# Minibinder design against transmembrane protein 254

The target is transmembrane protein 254 from Panpulmonata, or possibly one domain of it. Its site is mostly helical and rich in hydrophobic side chains, with some polar groups and a strand near the C-terminus. All structures and outcomes here are computed, not measured.

Target sequence: MAVEKRSKDGPKKKISPPQQRQIYDPRYFAWPSRFWMLFNVFGIGLLIASTLSPARIPTFLGPIATYGRFMGTTYPNACVYLCAFTLIAHITQAAFAGKVCHDRGMATSTTVKWVFSTLLFGFSSLVLRLLPHKPVLKTA

Starting binder, a three-helix design of 65 residues: DELSDEEYEEYLRESEAELNAVLADPDNPEALFDAMFTNPVALRRMGKFFFLLDFFYHYHFFFLL

Structure prediction before any mutation:
């Protein structure tokens, strides 16, 4: 009779894959480029103005102001949905940024900077600055 | 010394193979969840998704309106 008993085979401790040998700089933080910061401030500001007070959009913005007023007066529900979706998207991306920073072992103060920047600037902070940052090899 | 481009590309190839193995295992969703935040190939795919969603969404507002 072949006794096939591996009585202790189940020692499984779940050791994470060596995928985590890479180490990240725990204090790395970078703001988005000036272009993306201005683009987000202007775009989100215009969306909010179109949603809440389209008549108060400054006329010196020309066709952009005309369009913002038109959208806010003609399609107010669409503007509300876009505003809510943008807020939800930025909150989701900021939460993702916080989890990534935690998993990379970044300092708490650095993590707060990334979450704040992502709340304000969305993908331009998360996708263009945080996610492409390369690790530094742990050792030799 | 930081990772060379060749070392980083090899790291990405190994990471892709690991991600594919995780995706092929339906019995371990926890491993997939962890990979979404730590695997560099998964992170790159998530970054493309966020970029396209946000960019297309704001672009749609600007043009369609």
């Amino acid at each position: 009779m072949a006794v096939e008993k591996r009585s202790k085979d189940g020692p499984k401790k779940k050791i994470s894959p060596p995928q985590q040998r890479q180490i990240y700089d725990p204090r790395y933080f970078a703001w988005p480029s000036r272009f993306w910061m201005l683009f987000n401030v202007f775009g989100i500001g215009l969306l909010i103005a179109s949603t809440l007070s389209p008549a108060r959009i400054p006329t010196f913005l020309g066709p952009i102001a005309t369009y913002g007023r038109f959208m806010g007066t003609t399609y107010p529900n669409a503007c509300v949905y876009l505003c809510a979706f943008t807020l939800i998207a930025h909150i989701t991306q900021a939460a993702f940024a916080g989890k990534v920073c935690h998993d990379r072992g970044m300092a708490t103060s650095t993590t707060v900077k990334w979450v704040f920047s992502t709340l304000l600037f969305g993908f331009s902070s998360l996708v263009l600055r945080l996610l492409p940052h390369k690790p530094v090899l742990k050792t030799a | 010394d930081e990772l060379s481009d060749e070392e980083y590309e090899e790291y990405l190839r190994e990471s892709e193979a690991e991600l594919n193995a995780v995706l092929a295992d339906p019995d371990n969703p926890e491993a997939l969840f962890d990979a979404m935040f730590t695997n560099p190939v998964a992170l790159r795919r998530m970054g493309k998704f966020f970029f396209l969603l946000d960019f297309f969404y704001h672009y749609h507002f600007f043009f369609l309106l």

Each variant carries two swaps in the binder and is compared with the template, the best design so far. Paired swaps share an outcome, so explanations are inferences.

## M36L and P40S

M36 in helix 2 grazes target F96, while P40 in helix 3 has no steady contact. The complex is likely looser than with the template. No reliable pose emerges, leaving the cause open, though losing proline may relax the start of helix 3.

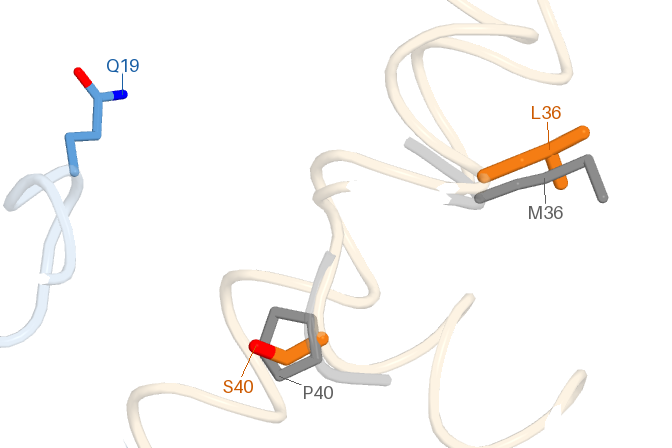
M36L and P40S near target Q19, with old side chains gray, new ones orange and target residues blue. These views use one predicted model apiece and draw its polar contacts as dashes; the description keeps to bonds found in a majority of the models.

## M46L and Y57F

In helix 3, M46 packs against target F96, and Y57 lies on target L82 and F85, hydrogen bonding to the L82 backbone. This is probably a worse binder. Phenylalanine cannot make that bond, but without a dependable pose neither swap can be blamed.

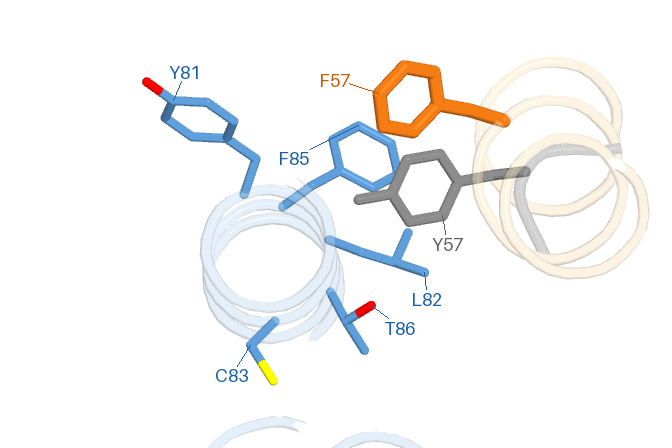
Y57F with target Y81, L82, C83, F85 and T86.

## D1G and L3M

In the N-terminal loop, D1 has no stable contact and L3 rests on target L137. Predicted binding is stronger, and this becomes the template. G1 brushes target V136 and L137, while M3 covers both P135 and L137. Flexible methionine may fit this nonpolar patch more fully.

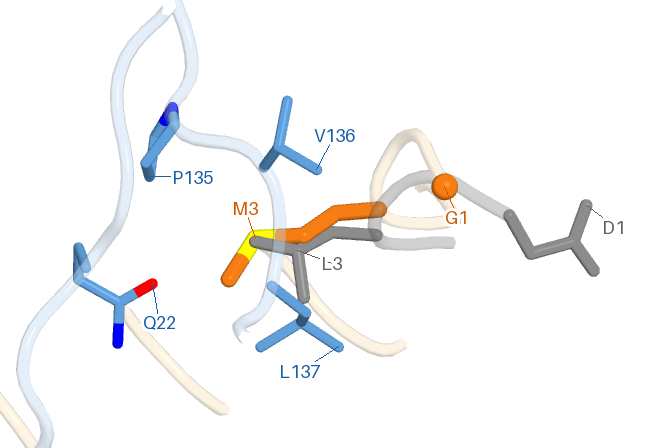
L3M and D1G with target Q22, P135, V136 and L137.

## M3R and E30Y

M3 packs against target P135 and L137; E30 in helix 2 has no lasting contact. The interface is likely worse than the template's. Neither new residue holds the target, although binder Y8 picks up P135 and L137. Charged arginine plausibly suits that patch poorly.

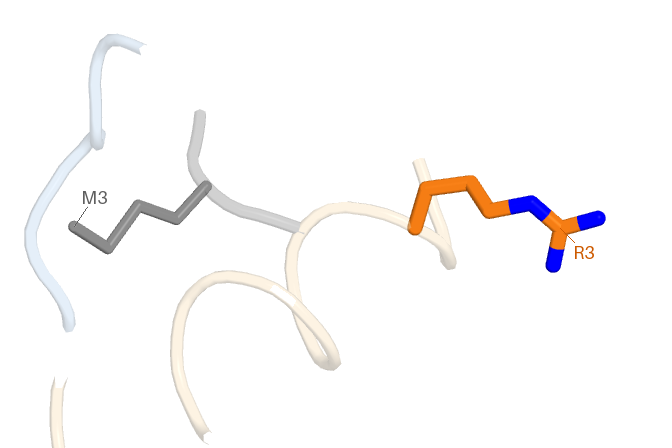
M3R, with the old binder laid onto the new pose and no target residue close enough to draw.

## M3G and F37L

M3 covers target P135 and L137, and F37 in helix 2 lies against target F96 and K99. The complex is likely much looser, and no trustworthy pose is found. Removing one side chain and trading an aromatic ring for leucine may strip packing from two places at once.

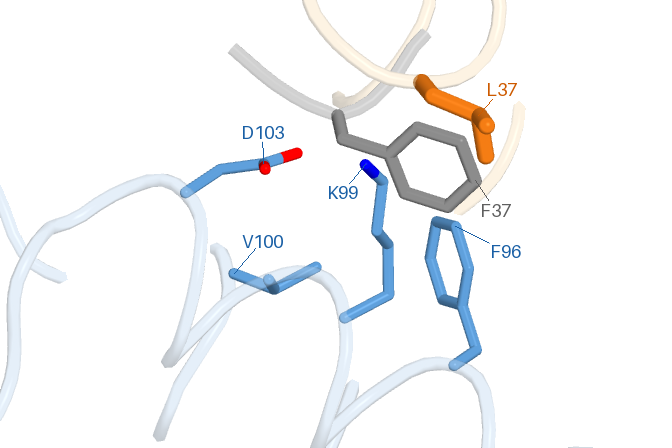
F37L with target F96, K99, V100 and D103.

## A31I and L43A

A31 in helix 2 makes no steady contact, while L43 in helix 3 packs against target F96 and L131. This is probably a far worse binder, with no reliable pose. Alanine may be too short to reach those residues, or isoleucine may crowd the binder's fold.

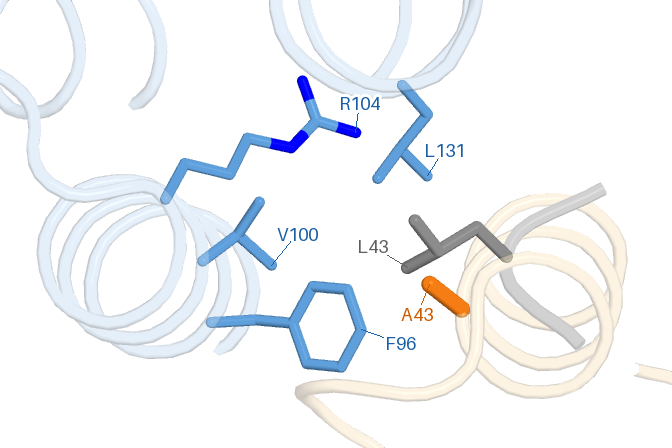
L43A with target F96, V100, R104 and L131.

## E14Q and F55W

E14 in helix 1 touches target P18, and F55 in helix 3 touches target F123. Predicted binding is about the same, so the template stays. The pose shifts and neither new residue keeps a steady contact, suggesting that the old contacts matter little or that the shift compensates.

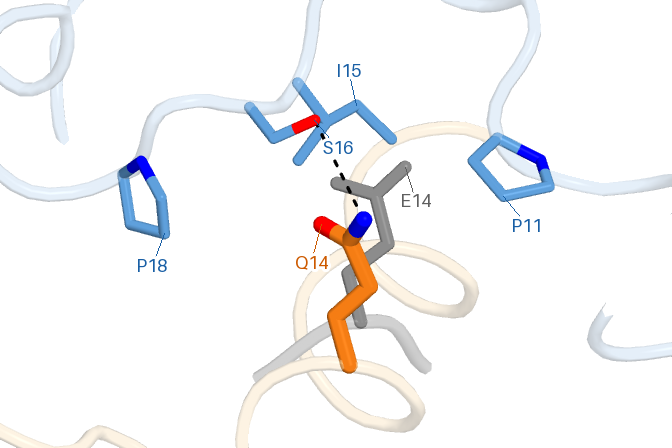
E14Q with target P11, I15, S16 and P18.

## V22P and F51Y

V22 in helix 1 has no regular contact; F51 in helix 3 packs against target F123. The interface is likely worse than the template's. Y51 still meets F123 and P22 stays clear, so the contacts do not explain the loss. Proline may disturb the helix, or the hydroxyl may suit its nonpolar surroundings poorly.

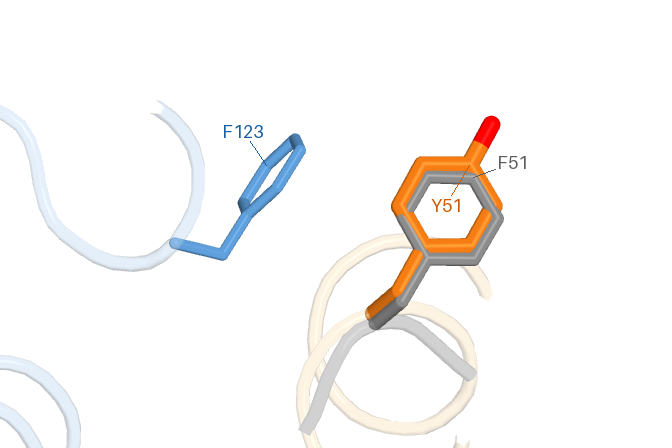
F51Y with target F123.

## M3T and F33Y

M3 sits on target P135 and L137, while F33 in helix 2 only skims target K99. The complex is likely tighter, and this is the new template.

T3 keeps L137 and hydrogen bonds to the backbone of both P135 and L137. Y33 packs against K99, and binder Y11 gains target P18, L137 and a hydrogen bond to Q22. Threonine, offering both a hydroxyl and a methyl, may secure the binder's N-terminus along the target strand.

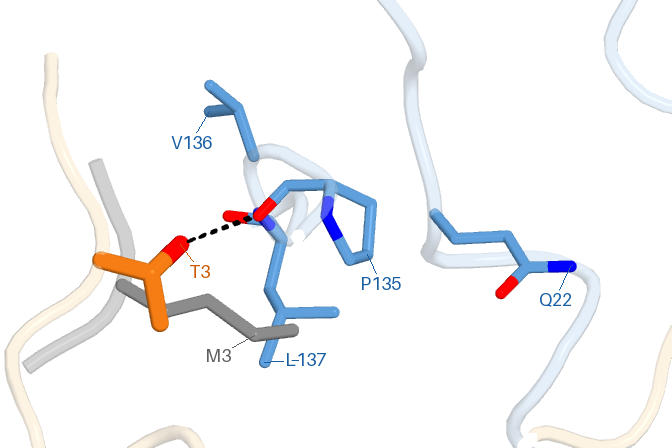
M3T with target Q22, P135, V136 and L137.

## T3L and D54M

T3 bonds to the backbone of target P135 and L137. D54 in helix 3 hydrogen bonds to target Q93 and packs against F123. This is probably a far worse binder.

L3 and M54 keep the packing on L137 and F123 but lose those hydrogen bonds, and the pose shifts. New contacts, from binder F50 to target V127 and binder Y57 to target T86, apparently cannot replace the polar anchors.

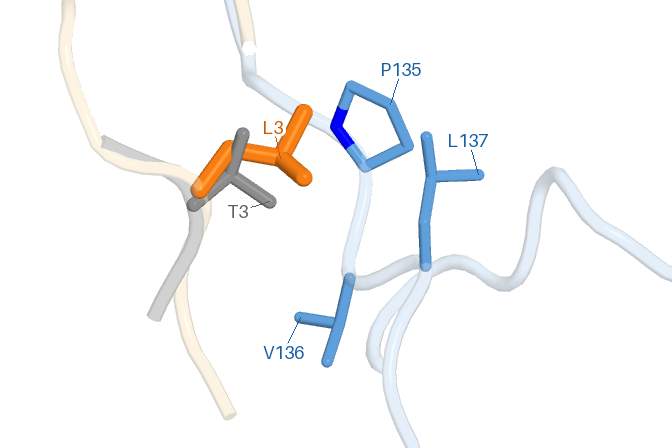
T3L with target P135, V136 and L137.

## Y57G and F62Y

In helix 3, Y57 packs against target L82 and F85 and bonds to the backbone of Y81 and L82. F62 makes a backbone hydrogen bond with target Y67. Predicted binding is stronger, and both swaps carry forward.

G57 only grazes the target. Y62 packs against target F39, F42 and G43, bonding to the backbone of F39 and G43. Binder H58 gains target N40 and G43, while binder F61 loses L82. Removing the bulk at 57 may let the helix settle against this other part of the site.

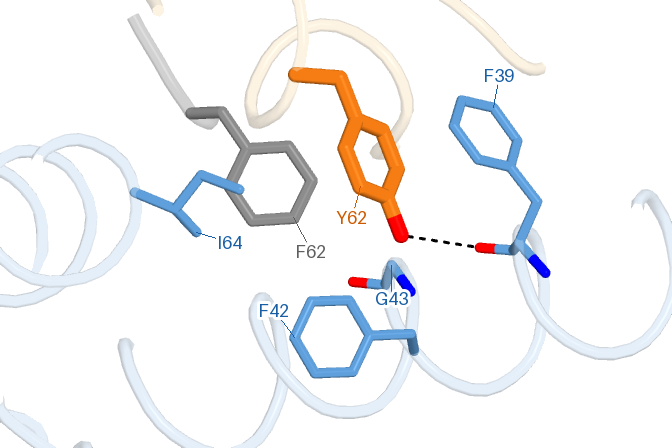
F62Y with target F39, F42, G43 and I64, the old binder laid onto the new pose.

## L43Q and Y59H

L43 packs against target F96 and L131. Y59, also in helix 3, lies on target W36, F39 and N40, hydrogen bonding to N40. The interface is likely worse than the template's.

Q43 keeps L131 and bonds to target R104 but leaves F96. H59 keeps W36 and F39 and adds F123, while the N40 bond passes to binder H58. The new polar contacts may not repay the lost packing.

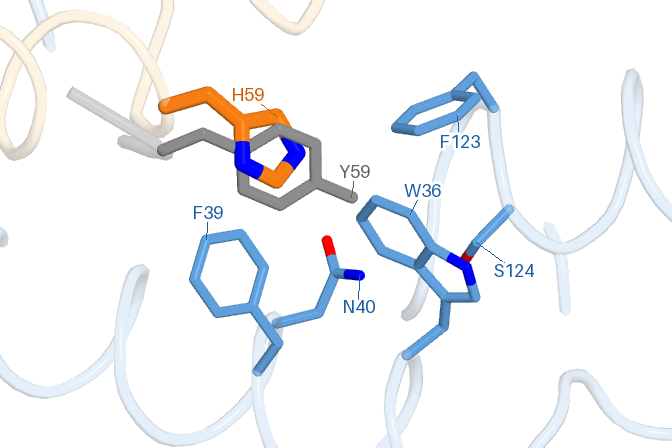
Y59H with target W36, F39, N40, F123 and S124.

## Y8V and L43I

Y8 in helix 1 rests on target K134, and L43 on target F96 and L131. The complex is likely much looser. V8 has no steady contact, I43 merely brushes L131, and binder T3 loses its hold on the target strand. Y8 may support that anchor, and isoleucine's earlier branch may fit less well than leucine's.

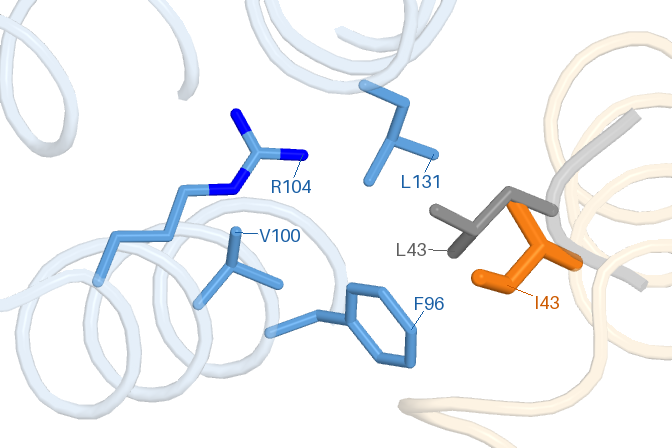
L43I with target F96, V100, R104 and L131.

## E14V and L65M

E14 has no steady contact in this template, and the terminal L65 touches target P63 and I64. This is probably a neutral change, and it is not kept. V14 stays clear, while M65 adds target Y67. Binder H58 loses target L47 and binder H60 loses its bond to Y67, perhaps cancelling the gain.

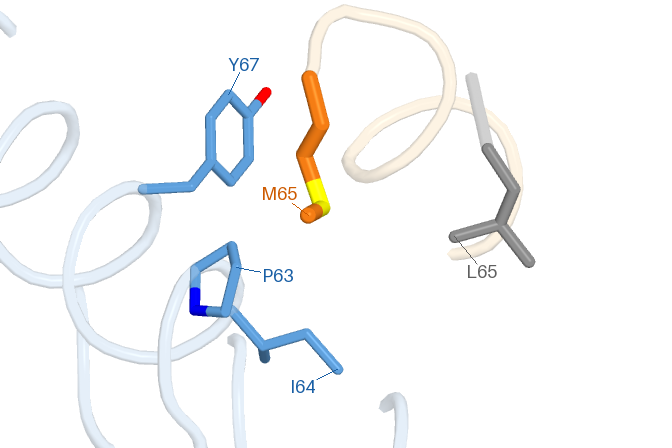
L65M with target P63, I64 and Y67, the old binder laid onto the new pose.

## F51I and H60F

F51 packs against target F123, while H60 in helix 3 packs against and hydrogen bonds to target Y67. Predicted binding is stronger, making this the template.

I51 meets both F123 and V127, and F60 lies on target L82. Binder H58 gains hydrogen bonds with target N40 and T86, though binder L43 loses L131 and binder F50 loses V127. Both new side chains find nonpolar partners, which plausibly outweighs the lost contacts.

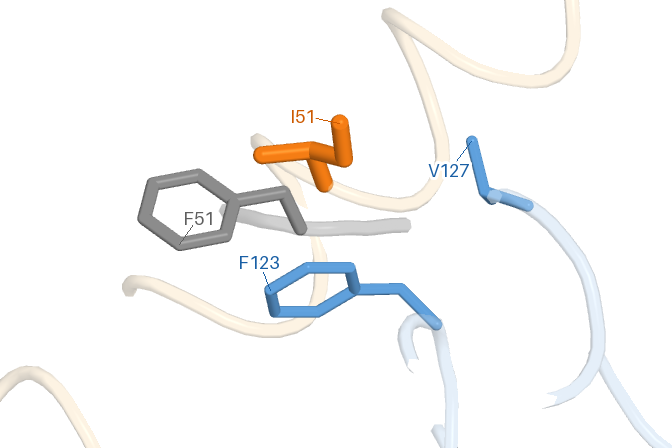
F51I with target F123 and V127.

## F50I and G57T

F50 in helix 3 packs against target Q93, F96 and L126; G57 lightly touches target L82, F85 and T86. The interface is likely far worse than the template's.

I50 keeps Q93 and gains V127 but loses F96 and L126, while T57 presses on F85. The pose shifts, and binder D54 loses its hydrogen bonds. The missing ring, the added bulk at 57, or both may unseat the helix.

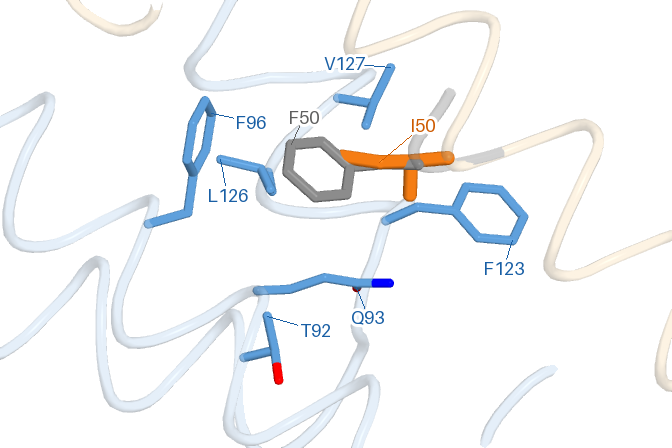
F50I with target T92, Q93, F96, F123, L126 and V127.

## S15A and L64A

S15 in helix 1 has no lasting contact, and L64 at the end of helix 3 packs against target Y67. The complex is likely looser. A15 stays clear and A64 hardly reaches Y67. Although binder L43 regains target L131, the reduced cover on that aromatic ring may account for the loss.

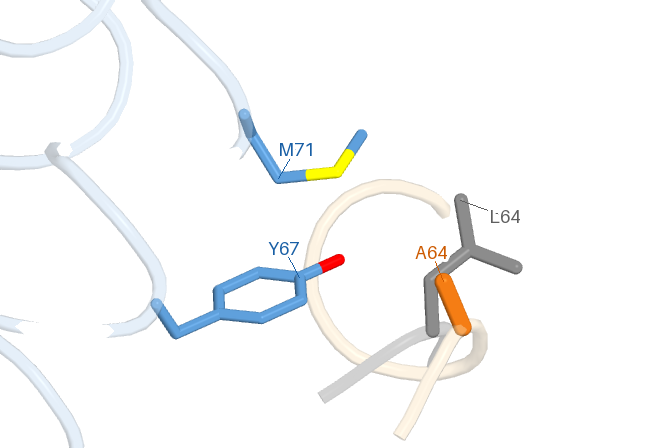
L64A with target Y67 and M71.

## Y33W and D54P

Y33 packs against target K99. D54 lies on target F123 and hydrogen bonds to its backbone and to Q93. This is probably a worse binder.

W33 only skims K99, and P54 keeps the packing without either bond. Binder L53 and F56 lose target A89 and F85, respectively. Proline may distort helix 3 as well as removing its polar anchor.

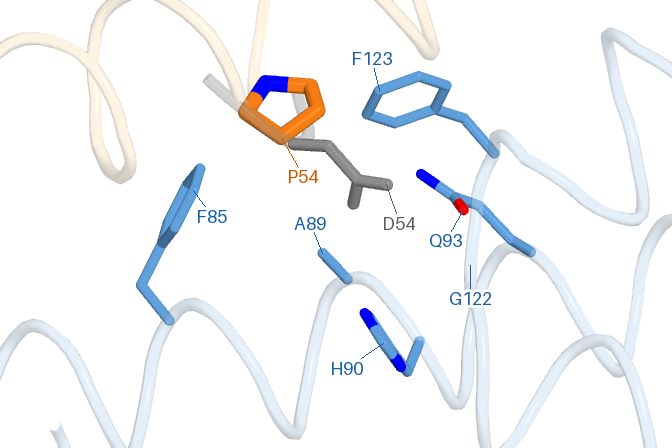
D54P with target F85, A89, H90, Q93, G122 and F123.

## L43H and F61L

L43 packs against target F96. F61 in helix 3 nestles among target L46, L47, S50, Y67, M71 and L82, with a backbone hydrogen bond involving Y67. Predicted binding is weaker.

H43 trades F96 for L131, L61 retains only L82, and binder H58 loses its bonds with target N40 and T86. Leucine seems too small for the pocket that the ring fills.

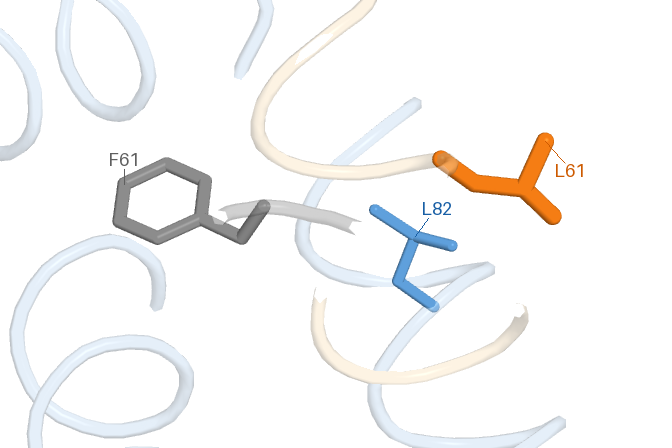
F61L with target L82, the old binder laid onto the new pose.

## What the target wants

The best design is the F51I and H60F variant, which also carries D1G, T3, F33Y, Y57G and F62Y. It is predicted to bind far better than the start, with a confidently modelled interface.

Final sequence: GETSDEEYEEYLRESEAELNAVLADPDNPEALYDAMFTNPVALRRMGKFFILLDFFGHYFFYFLL

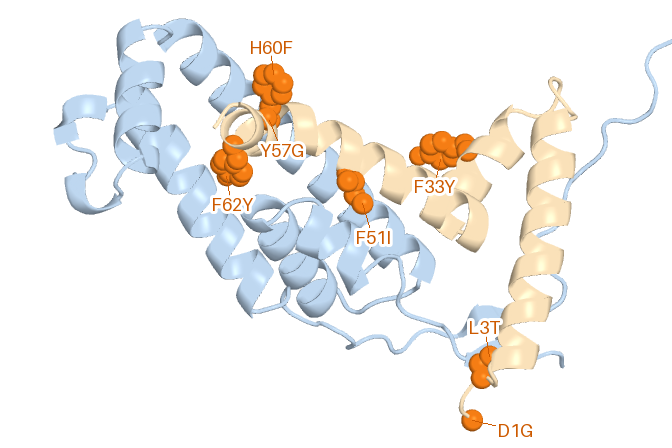
The final complex, with the target pale blue, the binder pale orange and side chains that differ from the start as orange spheres.

The predictions favor a largely hydrophobic helix 3, though no swap is tested alone. Binder F50 and L43 cover target F96, I51 meets F123 and V127, F60 lies on L82, and F61 and L64 pack against Y67. Binder Y59 and Y62 bring rings and hydrogen bonds to the target helix around F39, alongside a minimal side chain at binder position 57.

They also favor polar anchors: binder D54 for target Q93 and the F123 backbone, H58 for N40 and T86, and T3 for the backbone of P135 and L137. Aromatic binder residues complete the interface, with Y8 on target K134, Y11 on Q22, and Y33 and F37 on K99.

The models argue against replacing L43 or D54, shrinking the rings at 8, 37, 50 or 61, trimming L64, or putting proline within helices. Binder position 14 appears tolerant.